# Mutating a nanobody against a T9SS sorting domain protein

The target is a T9SS type A sorting domain-containing protein from the Bacteroidota/Chlorobiota group, possibly a single domain of it. The site is a patch of strands and neighboring loops.

Target sequence: MTACDSQQQQDEFVSSASDTPSGFVRTDSNGAIVDDDKDDWRIAPIYGGKVRLDPPYPNPATVDFVTIPVTILEFNSIQGGLSLRARDASGNLRTLDDILDSSDPGAYIFRFSPALLARTGLIRLFIFDRLGELVSYGDLMVE

Starting nanobody: QVQLQESGGGLVQAGGSLRLSCAASGNIDSIHAMGWYRQAPGKEREFVAAIWNSGSTVYADSVKGRFTISRDNAKNTVYLQMNSLKPEDTAVYYCASWNRRYWGQGTQVTVSS

Computed backbone of the complex, before any changes:
């Protein structure tokens, strides 16, 4: 393994997060996948084996809170917590929810109201660590 | 308030099996996931397995293929079937909800060689 392989993969992952959303993982109110999109909610290469995400539910989102399941697999694998964000109308990333104490492994959730997004349609969400590194991204359909 | 109660721990010889149970009571409508954690003396608490409301399961690499997490929704109970036990599996096993918000009291598992 060369030192450049994992950083190159990470750079490509970050670049892909800027692509225009084109689909989403459809889920029911319990989180079961109804229609999959394998490009969504993948884990960044630098976090492989350390974090797993399950897709947001329900997706499409309506009036109820949306839940994003996060499983942290290793002690101290996440730098100071995780932040779920989306871009506002000015293009600035705004926080929807935080997982502030992620040093311990376990099952965690992000949970937020779709009203925070202030729009409908297909919206890309991002998950960052506290140092600003991209952990995952994926799309939510807001109806 | 959610209360979690583990049971099923004990002493077992290496290669043996145990089944742990975690019964949840209280305001359980808000539970998204349940999981098992373990802590050996002098070590950090370690993730073992989790099961989400969707039925999705996650395992630590050290237990994959040997441990199985499952859920009985009618009983609000999560199980950890532990097979092919090794002395390294010796620990206090804890049941916990998502975000590590509610914890059981722990049950001791001791695997003798």
């Amino acid at each position: 393994m060369t030192a450049c392989d994992s950083q190159q993969q990470q750079d490509e992952f970050v670049s892909s997060a800027s692509d225009t959303p084109s689909g989403f993982v459809r889920t029911d109110s319990n989180g079961a996948i109804v229609d999959d999109d394998k490009d969504d909610w993948r884990i960044a290469p630098i976090y492989g084996g350390k974090v797993r995400l399950d897709p947001p539910y329900p997706n499409p989102a309506t009036v109820d809170f949306v839940t994003i399941p996060v499983t942290i697999l290793e002690f101290n694998s996440i730098q100071g917590g995780l932040s779920l964000r989306a871009r506002d109308a000015s293009g600035n990333l705004r926080t929807l929810d935080d997982i502030l104490d992620s040093s311990d492994p376990g099952a965690y959730i992000f949970r937020f109201s779709p009203a925070l997004l202030a729009r409908t349609g297909l919206i890309r969400l991002f998950i960052f660590d506290r140092l600003g590194e991209l952990v995952s991204y994926g799309d939510l359909m807001v109806e | 308030q959610v209360q979690l109660q583990e049971s099923g721990g004990g002493l077992v010889q290496a290669g043996g099996s145990l089944r742990l149970s975690c019964a949840a009571s209280g305001n359980i409508d808000s539970i998204h996931a349940m999981g098992w954690y373990r802590q050996a003396p002098g070590k950090e608490r370690e993730f073992v397995a989790a099961i989400w409301n969707s039925g999705s399961t996650v395992y630590a690499d050290s237990v994959k293929g040997r441990f199985t997490i499952s859920r009985d929704n009618a009983k609000n109970t999560v199980y950890l079937q532990m097979n092919s036990l090794k002395p390294e599996d010796t620990a206090v096993y804890y049941c916990a909800s998502w975000n590590r918000r509610y914890w059981g009291q722990g049950t001791q598992v001791t695997v003798s060689s």

Every structure and binding effect described here is computed, not measured. Residues are numbered sequentially along each chain, not by an antibody scheme. Each mutant is made from and compared with the current lead, initially the starting nanobody.

## CDR3 and CDR2 contacts

Q: Binder Asn53 grazes target Asn30, while Ser54 meets target Asn30 and Gly31. Binder Asn99 hydrogen-bonds to the backbone of target Ala107 and Ile109, and Arg100 forms a salt bridge with target Asp104. What do N53I, S54N, N99H and R100K do together?

A: Predicted affinity decreases. The complex cannot be modelled reliably, and no single mutation can be blamed.

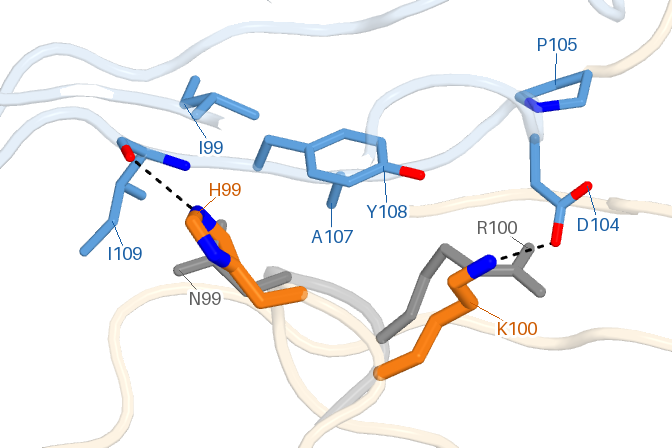
N99H and R100K near target Asp104, Ala107 and Ile109, with old side chains gray, new ones orange and target residues blue. Only one of the repeated predictions is pictured each time, with dashes for its possible hydrogen bonds; the description keeps to bonds found in a majority of the models.

Q: Binder Asn99 also rests against target Tyr108. What about N99T alone?

A: It is predicted to be strongly deleterious. No dependable pose emerges; threonine's branch may fit poorly where the two backbones meet.

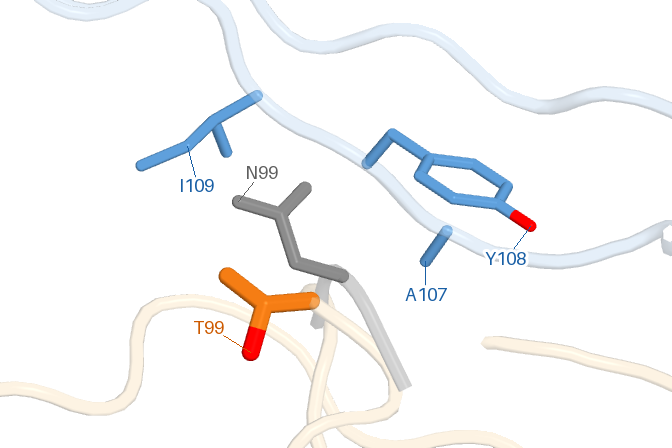
N99T, overlaid on the lead's pose, with target Ala107, Tyr108 and Ile109.

## The CDR1 loop

Q: Binder His32 hydrogen-bonds to target Tyr57 and touches target Thr67 and Ile109. How does H32I fare?

A: Predicted affinity decreases, and the nanobody's placement becomes uncertain. Isoleucine lacks histidine's polar ring, which may explain the loss.

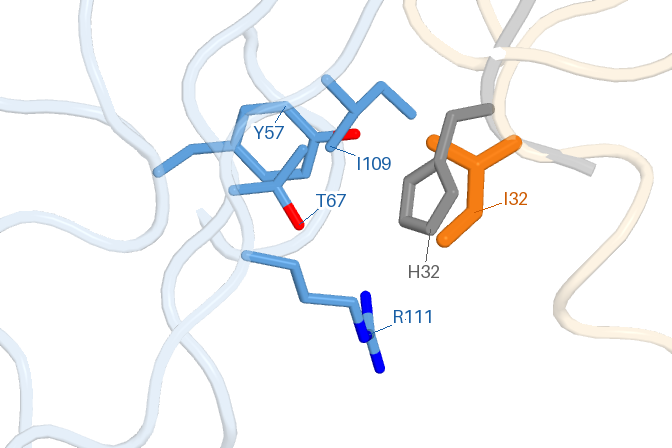
H32I with target Tyr57, Thr67, Ile109 and Arg111.

Q: Binder Ala33 just brushes target Ala107. What follows from A33I?

A: Predicted affinity falls sharply. No convincing complex is found, perhaps because the larger side chain has no room.

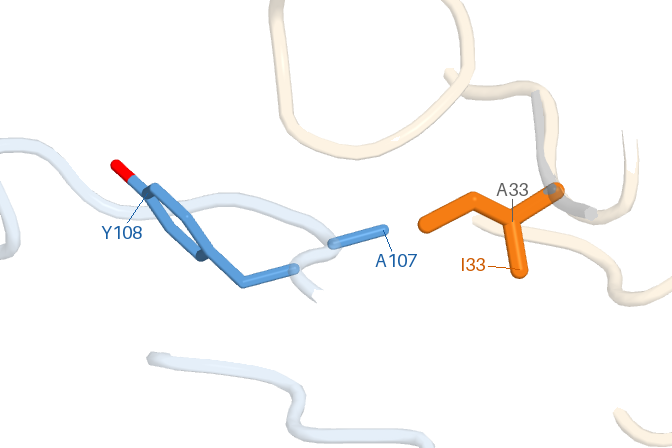
A33I, overlaid on the lead's pose, with target Ala107 and Tyr108.

Q: Binder Ile28 has no consistent contact with the target. What does I28T do?

A: It is predicted to be strongly beneficial, and this mutant becomes the current lead. Thr28 makes no lasting contact either, so contacts do not explain the gain.

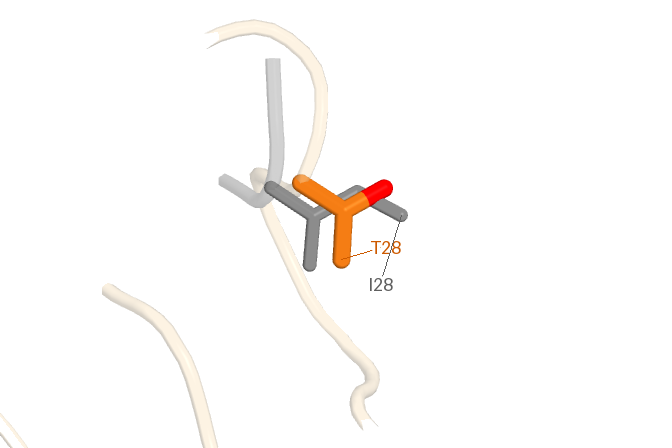
I28T, with no target residue near enough to draw.

## CDR2 and the surrounding interface

Q: Binder Trp52 lies against target Pro69, Val70 and Ala107 through Ile109, and hydrogen-bonds to target Thr71. Binder Ser54 bonds to target Asn30, Ser56 bonds to target Arg52 and Asp54, and binder Tyr59 has no regular partner. What happens with W52Y, S54G, S56D and Y59W?

A: The set is predicted to be strongly deleterious. Tyr52 keeps the bond to target Thr71, but neither Gly54 nor Trp59 holds a contact. Asp56 sits near target Asp54, so charge repulsion may contribute.

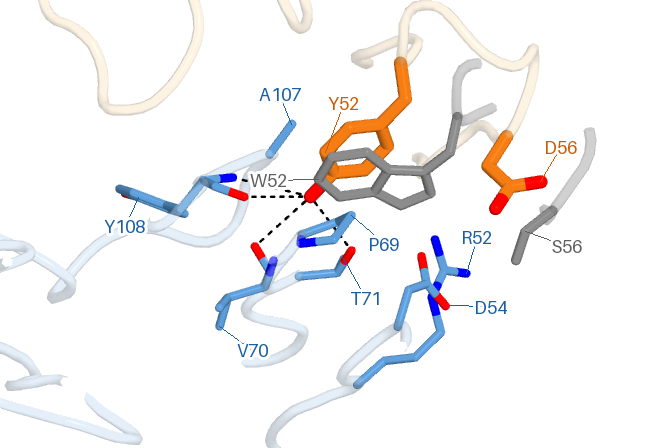
W52Y and S56D with target Arg52, Asp54, Pro69 and Thr71.

Q: Given that broad footprint of binder Trp52, what is the effect of W52F?

A: Predicted affinity decreases. Phe52 touches only target Pro69 and Ala107, and binder His32 and Ser54 lose hydrogen bonds. The smaller ring, lacking tryptophan's NH, probably fills this surface less well here.

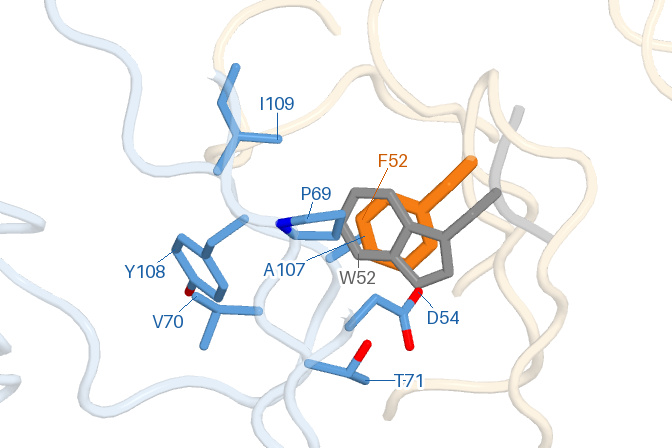
W52F with target Pro69, Val70, Thr71 and Ala107.

Q: Binder Ser54 pairs its backbone with that of target Asn30 and touches target Gly31. How does S54T compare?

A: There is a large decrease in predicted affinity. Thr54 presses against target Asn30, Gly31 and Tyr57 without the backbone bond, while binder His32 and Trp52 lose their bonds to target Tyr57 and Thr71. The added methyl may crowd this corner.

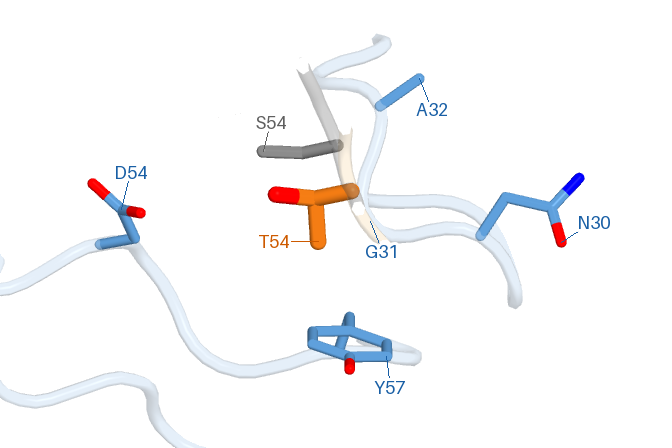
S54T with target Asn30, Gly31 and Tyr57.

Q: Binder Ser56, Thr57 and Val58 all contact target Arg52, and binder Asn99 follows the target strand at Tyr108. What comes of S56K, T57L, V58T and N99S?

A: Predicted affinity drops steeply, leaving no trustworthy pose. Lysine near target Arg52 could be repelled, but its effect is not isolated.

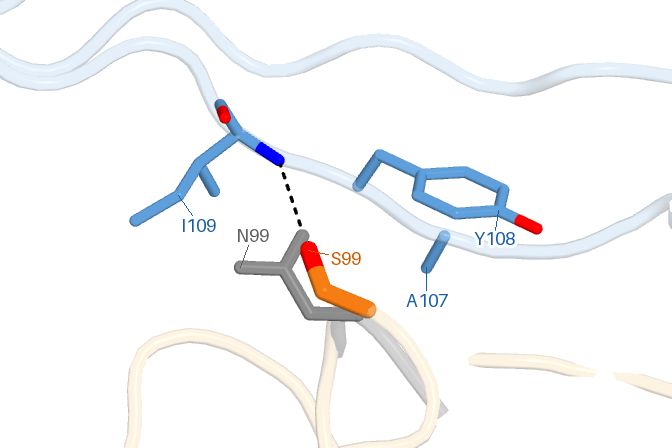
N99S with target Ala107, Tyr108 and Ile109.

Q: Binder Asn53 skims target Asn30, Ser56 and Thr57 bond to target Arg52, and Asn99 bonds to target Ala107 and Ile109. What about N53H, S56D, T57E and N99H?

A: This mutant is predicted to be strongly deleterious, and its binding geometry is unresolved. Acidic groups near target Asp54 and the loss of binder Asn99 are both plausible causes.

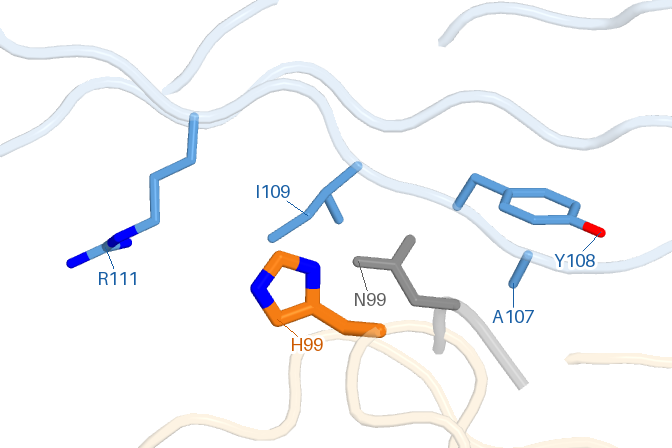
N99H, overlaid on the lead's pose, with target Ala107, Tyr108 and Ile109.

Q: Binder Val58 rests on target Arg52 and Thr71. What does V58T change?

A: Predicted affinity decreases. Thr58 touches only target Thr71, and binder Trp52 loses its hydrogen bond to that residue, which may account for the cost.

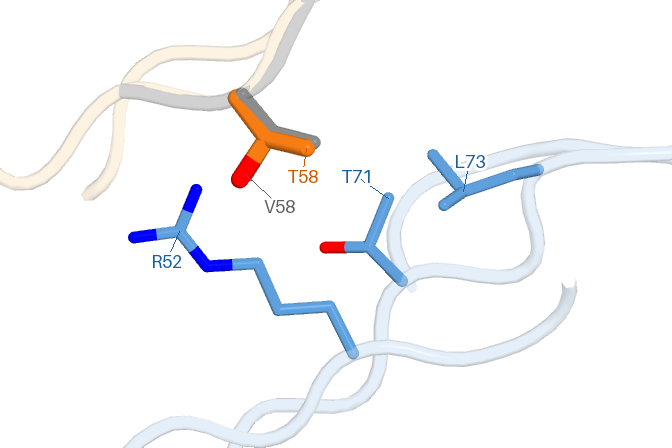
V58T with target Arg52, Thr71 and Leu73.

Q: At binder Ser54, which meets target Asn30 and Gly31, what results from S54A?

A: It is predicted to be roughly neutral, so the current lead stays. Ala54 only grazes those residues, suggesting that serine's contacts are dispensable and that threonine's problem is bulk.

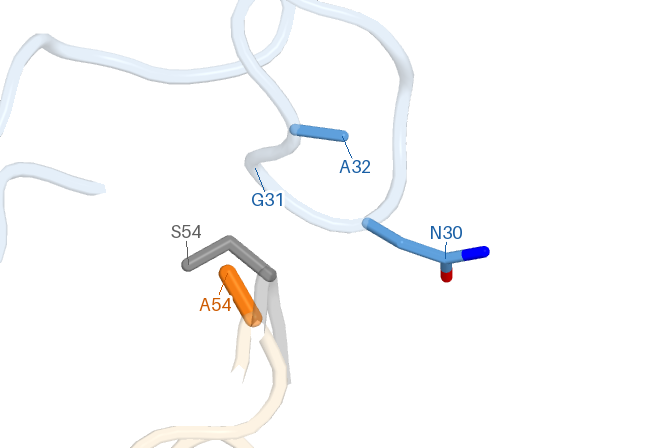
S54A with target Asn30, Gly31 and Ala32.

Q: Binder Ser54 meets target Asn30, Val58 meets target Arg52 and Thr71, binder Tyr59 lacks a stable contact, and Arg100 engages target Asp104, Pro105 and Tyr108. How do S54T, V58T, Y59F and R100K fare?

A: Predicted affinity decreases greatly. Lys100 keeps the salt bridge, Thr58 gains hydrogen bonds and Phe59 brushes target Leu73. However, binder His32 and Trp52 lose the same contacts as with S54T alone, making that mutation a likely contributor.

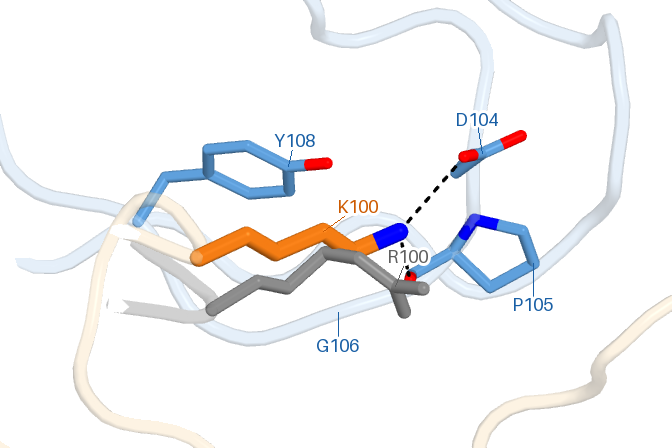
R100K with target Asp104, Pro105 and Tyr108.

Q: Binder Trp52 spans the target strands carrying Pro69 and Ala107. What does W52V do?

A: It is predicted to be strongly deleterious. Val52 reaches only target Pro69. Valine costs more than phenylalanine, suggesting that this surface favors a broad ring.

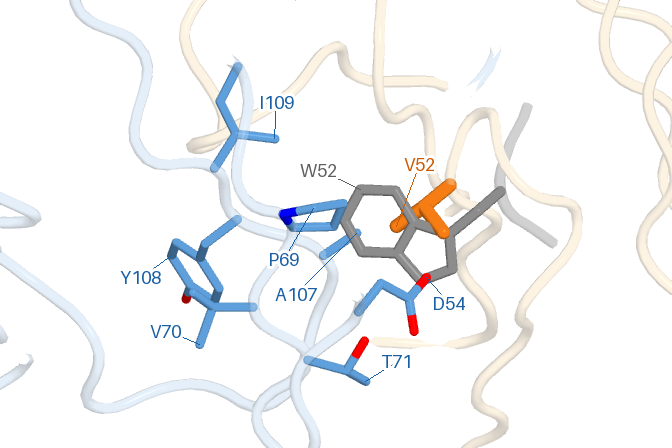
W52V with target Pro69, Thr71, Ala107 and Ile109.

Q: With binder Val58 against target Arg52 and Thr71, what follows from V58N?

A: Predicted affinity is essentially unchanged, and the mutation is not kept. Asn58 hydrogen-bonds to target Thr71, perhaps offsetting the bonds that binder Ser56 and Thr57 lose to target Arg52. Unlike V58T, it spares the hydrogen bond of binder Trp52.

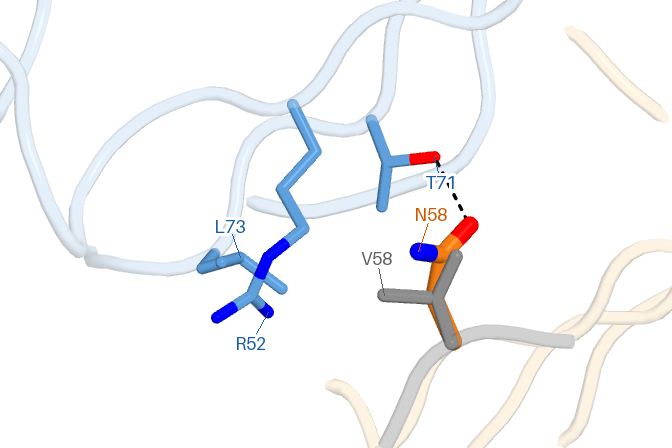
V58N with target Arg52, Thr71 and Leu73.

Q: Binder Asn53 makes only glancing contact with target Asn30. What is the effect of N53S?

A: Predicted affinity increases, and N53S joins I28T in the current lead. Ser53 hydrogen-bonds to target Tyr57 and the backbone of target Asn30. The shorter side chain probably places its polar group better.

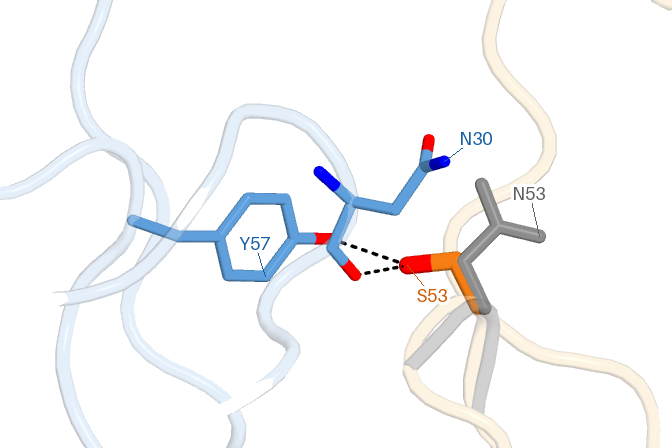
N53S with target Asn30 and Tyr57.

## Across the three CDRs

Q: Binder His32 bonds to target Tyr57, Ser54 to target Asn30 and Ser56 to target Arg52, while binder Trp98 leans on target Ile109. What happens with H32F, S54T, S56N and W98L?

A: The combination is predicted to be strongly deleterious, with no reliable docking arrangement. S54T is costly alone and Phe32 lacks histidine's hydrogen-bonding groups, but the contributions cannot be separated.

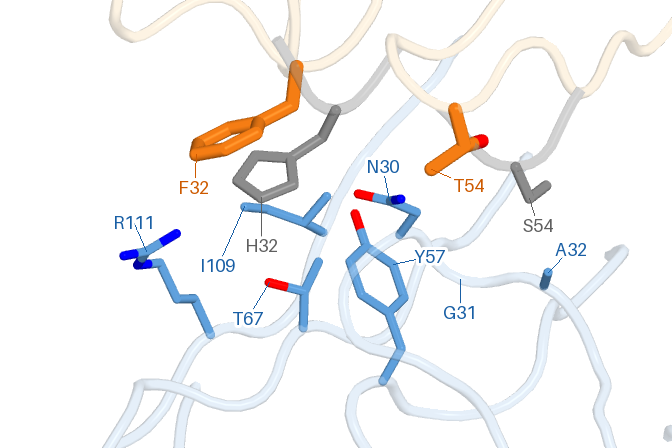
H32F and S54T with target Asn30, Gly31, Tyr57 and Thr67.

Q: Binder Asp29 and Met34 have no persistent target contacts, Trp52 covers the patch around target Pro69, and Trp98 touches target Ile109. What do D29S, M34I, W52F and W98A do?

A: Predicted affinity increases, and this mutant becomes the current lead. Ser29 and Ile34 still hold no contacts, Phe52 touches target Pro69 and Ala107, and Ala98 still reaches target Ile109. Binder Phe47 gains contact with target Thr71. Since W52F alone is unfavorable in the earlier lead, the surrounding changes probably compensate, though the contacts do not show how.

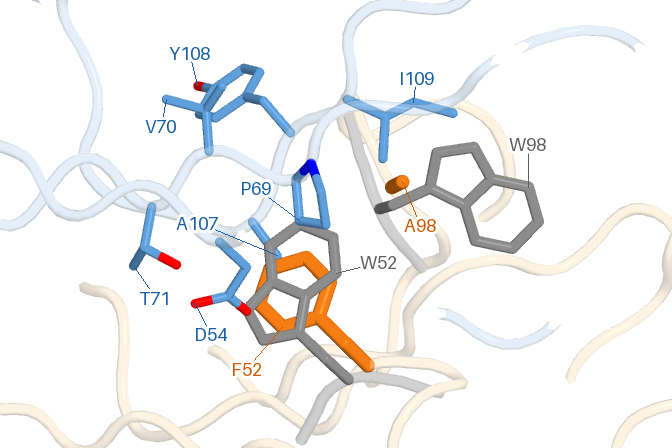
W52F and W98A with target Pro69, Thr71, Ala107 and Ile109.

## The whole interface

The best design carries I28T, D29S, M34I, W52F, N53S and W98A. Its predicted affinity is far higher than the starting nanobody's, and its interface is modelled with confidence.

Final sequence: QVQLQESGGGLVQAGGSLRLSCAASGNTSSIHAIGWYRQAPGKEREFVAAIFSSGSTVYADSVKGRFTISRDNAKNTVYLQMNSLKPEDTAVYYCASANRRYWGQGTQVTVSS

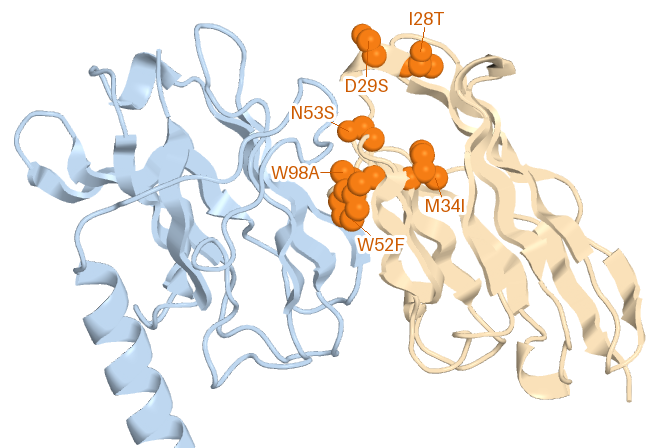
The final complex, with the target pale blue, the binder pale orange and side chains that differ from the start as orange spheres.

In CDR3, the predictions favor Asn99 running along target Ala107 through Ile109. The best design also keeps Arg100 opposite target Asp104, while binder position 98 can be as small as alanine. In CDR1, they favor histidine at 32 beside target Tyr57, alanine at 33 and, for reasons the contacts leave open, threonine at 28. Framework residues Tyr37 and Phe47 cover the target loop around Gly106.

In CDR2, they favor an aromatic ring at 52 over target Pro69 and Ala107, serine at 53 bridging target Asn30 and Tyr57, and serine or alanine at 54. Binder Ser56 offers an uncharged partner to target Arg52 and Asp54, and valine or asparagine suits binder position 58.

The predictions argue against isoleucine at binder positions 32 and 33, valine at 52, and threonine at 54, 58 or 99. Charged residues at 56 also look unfavorable, although they appear only alongside other mutations.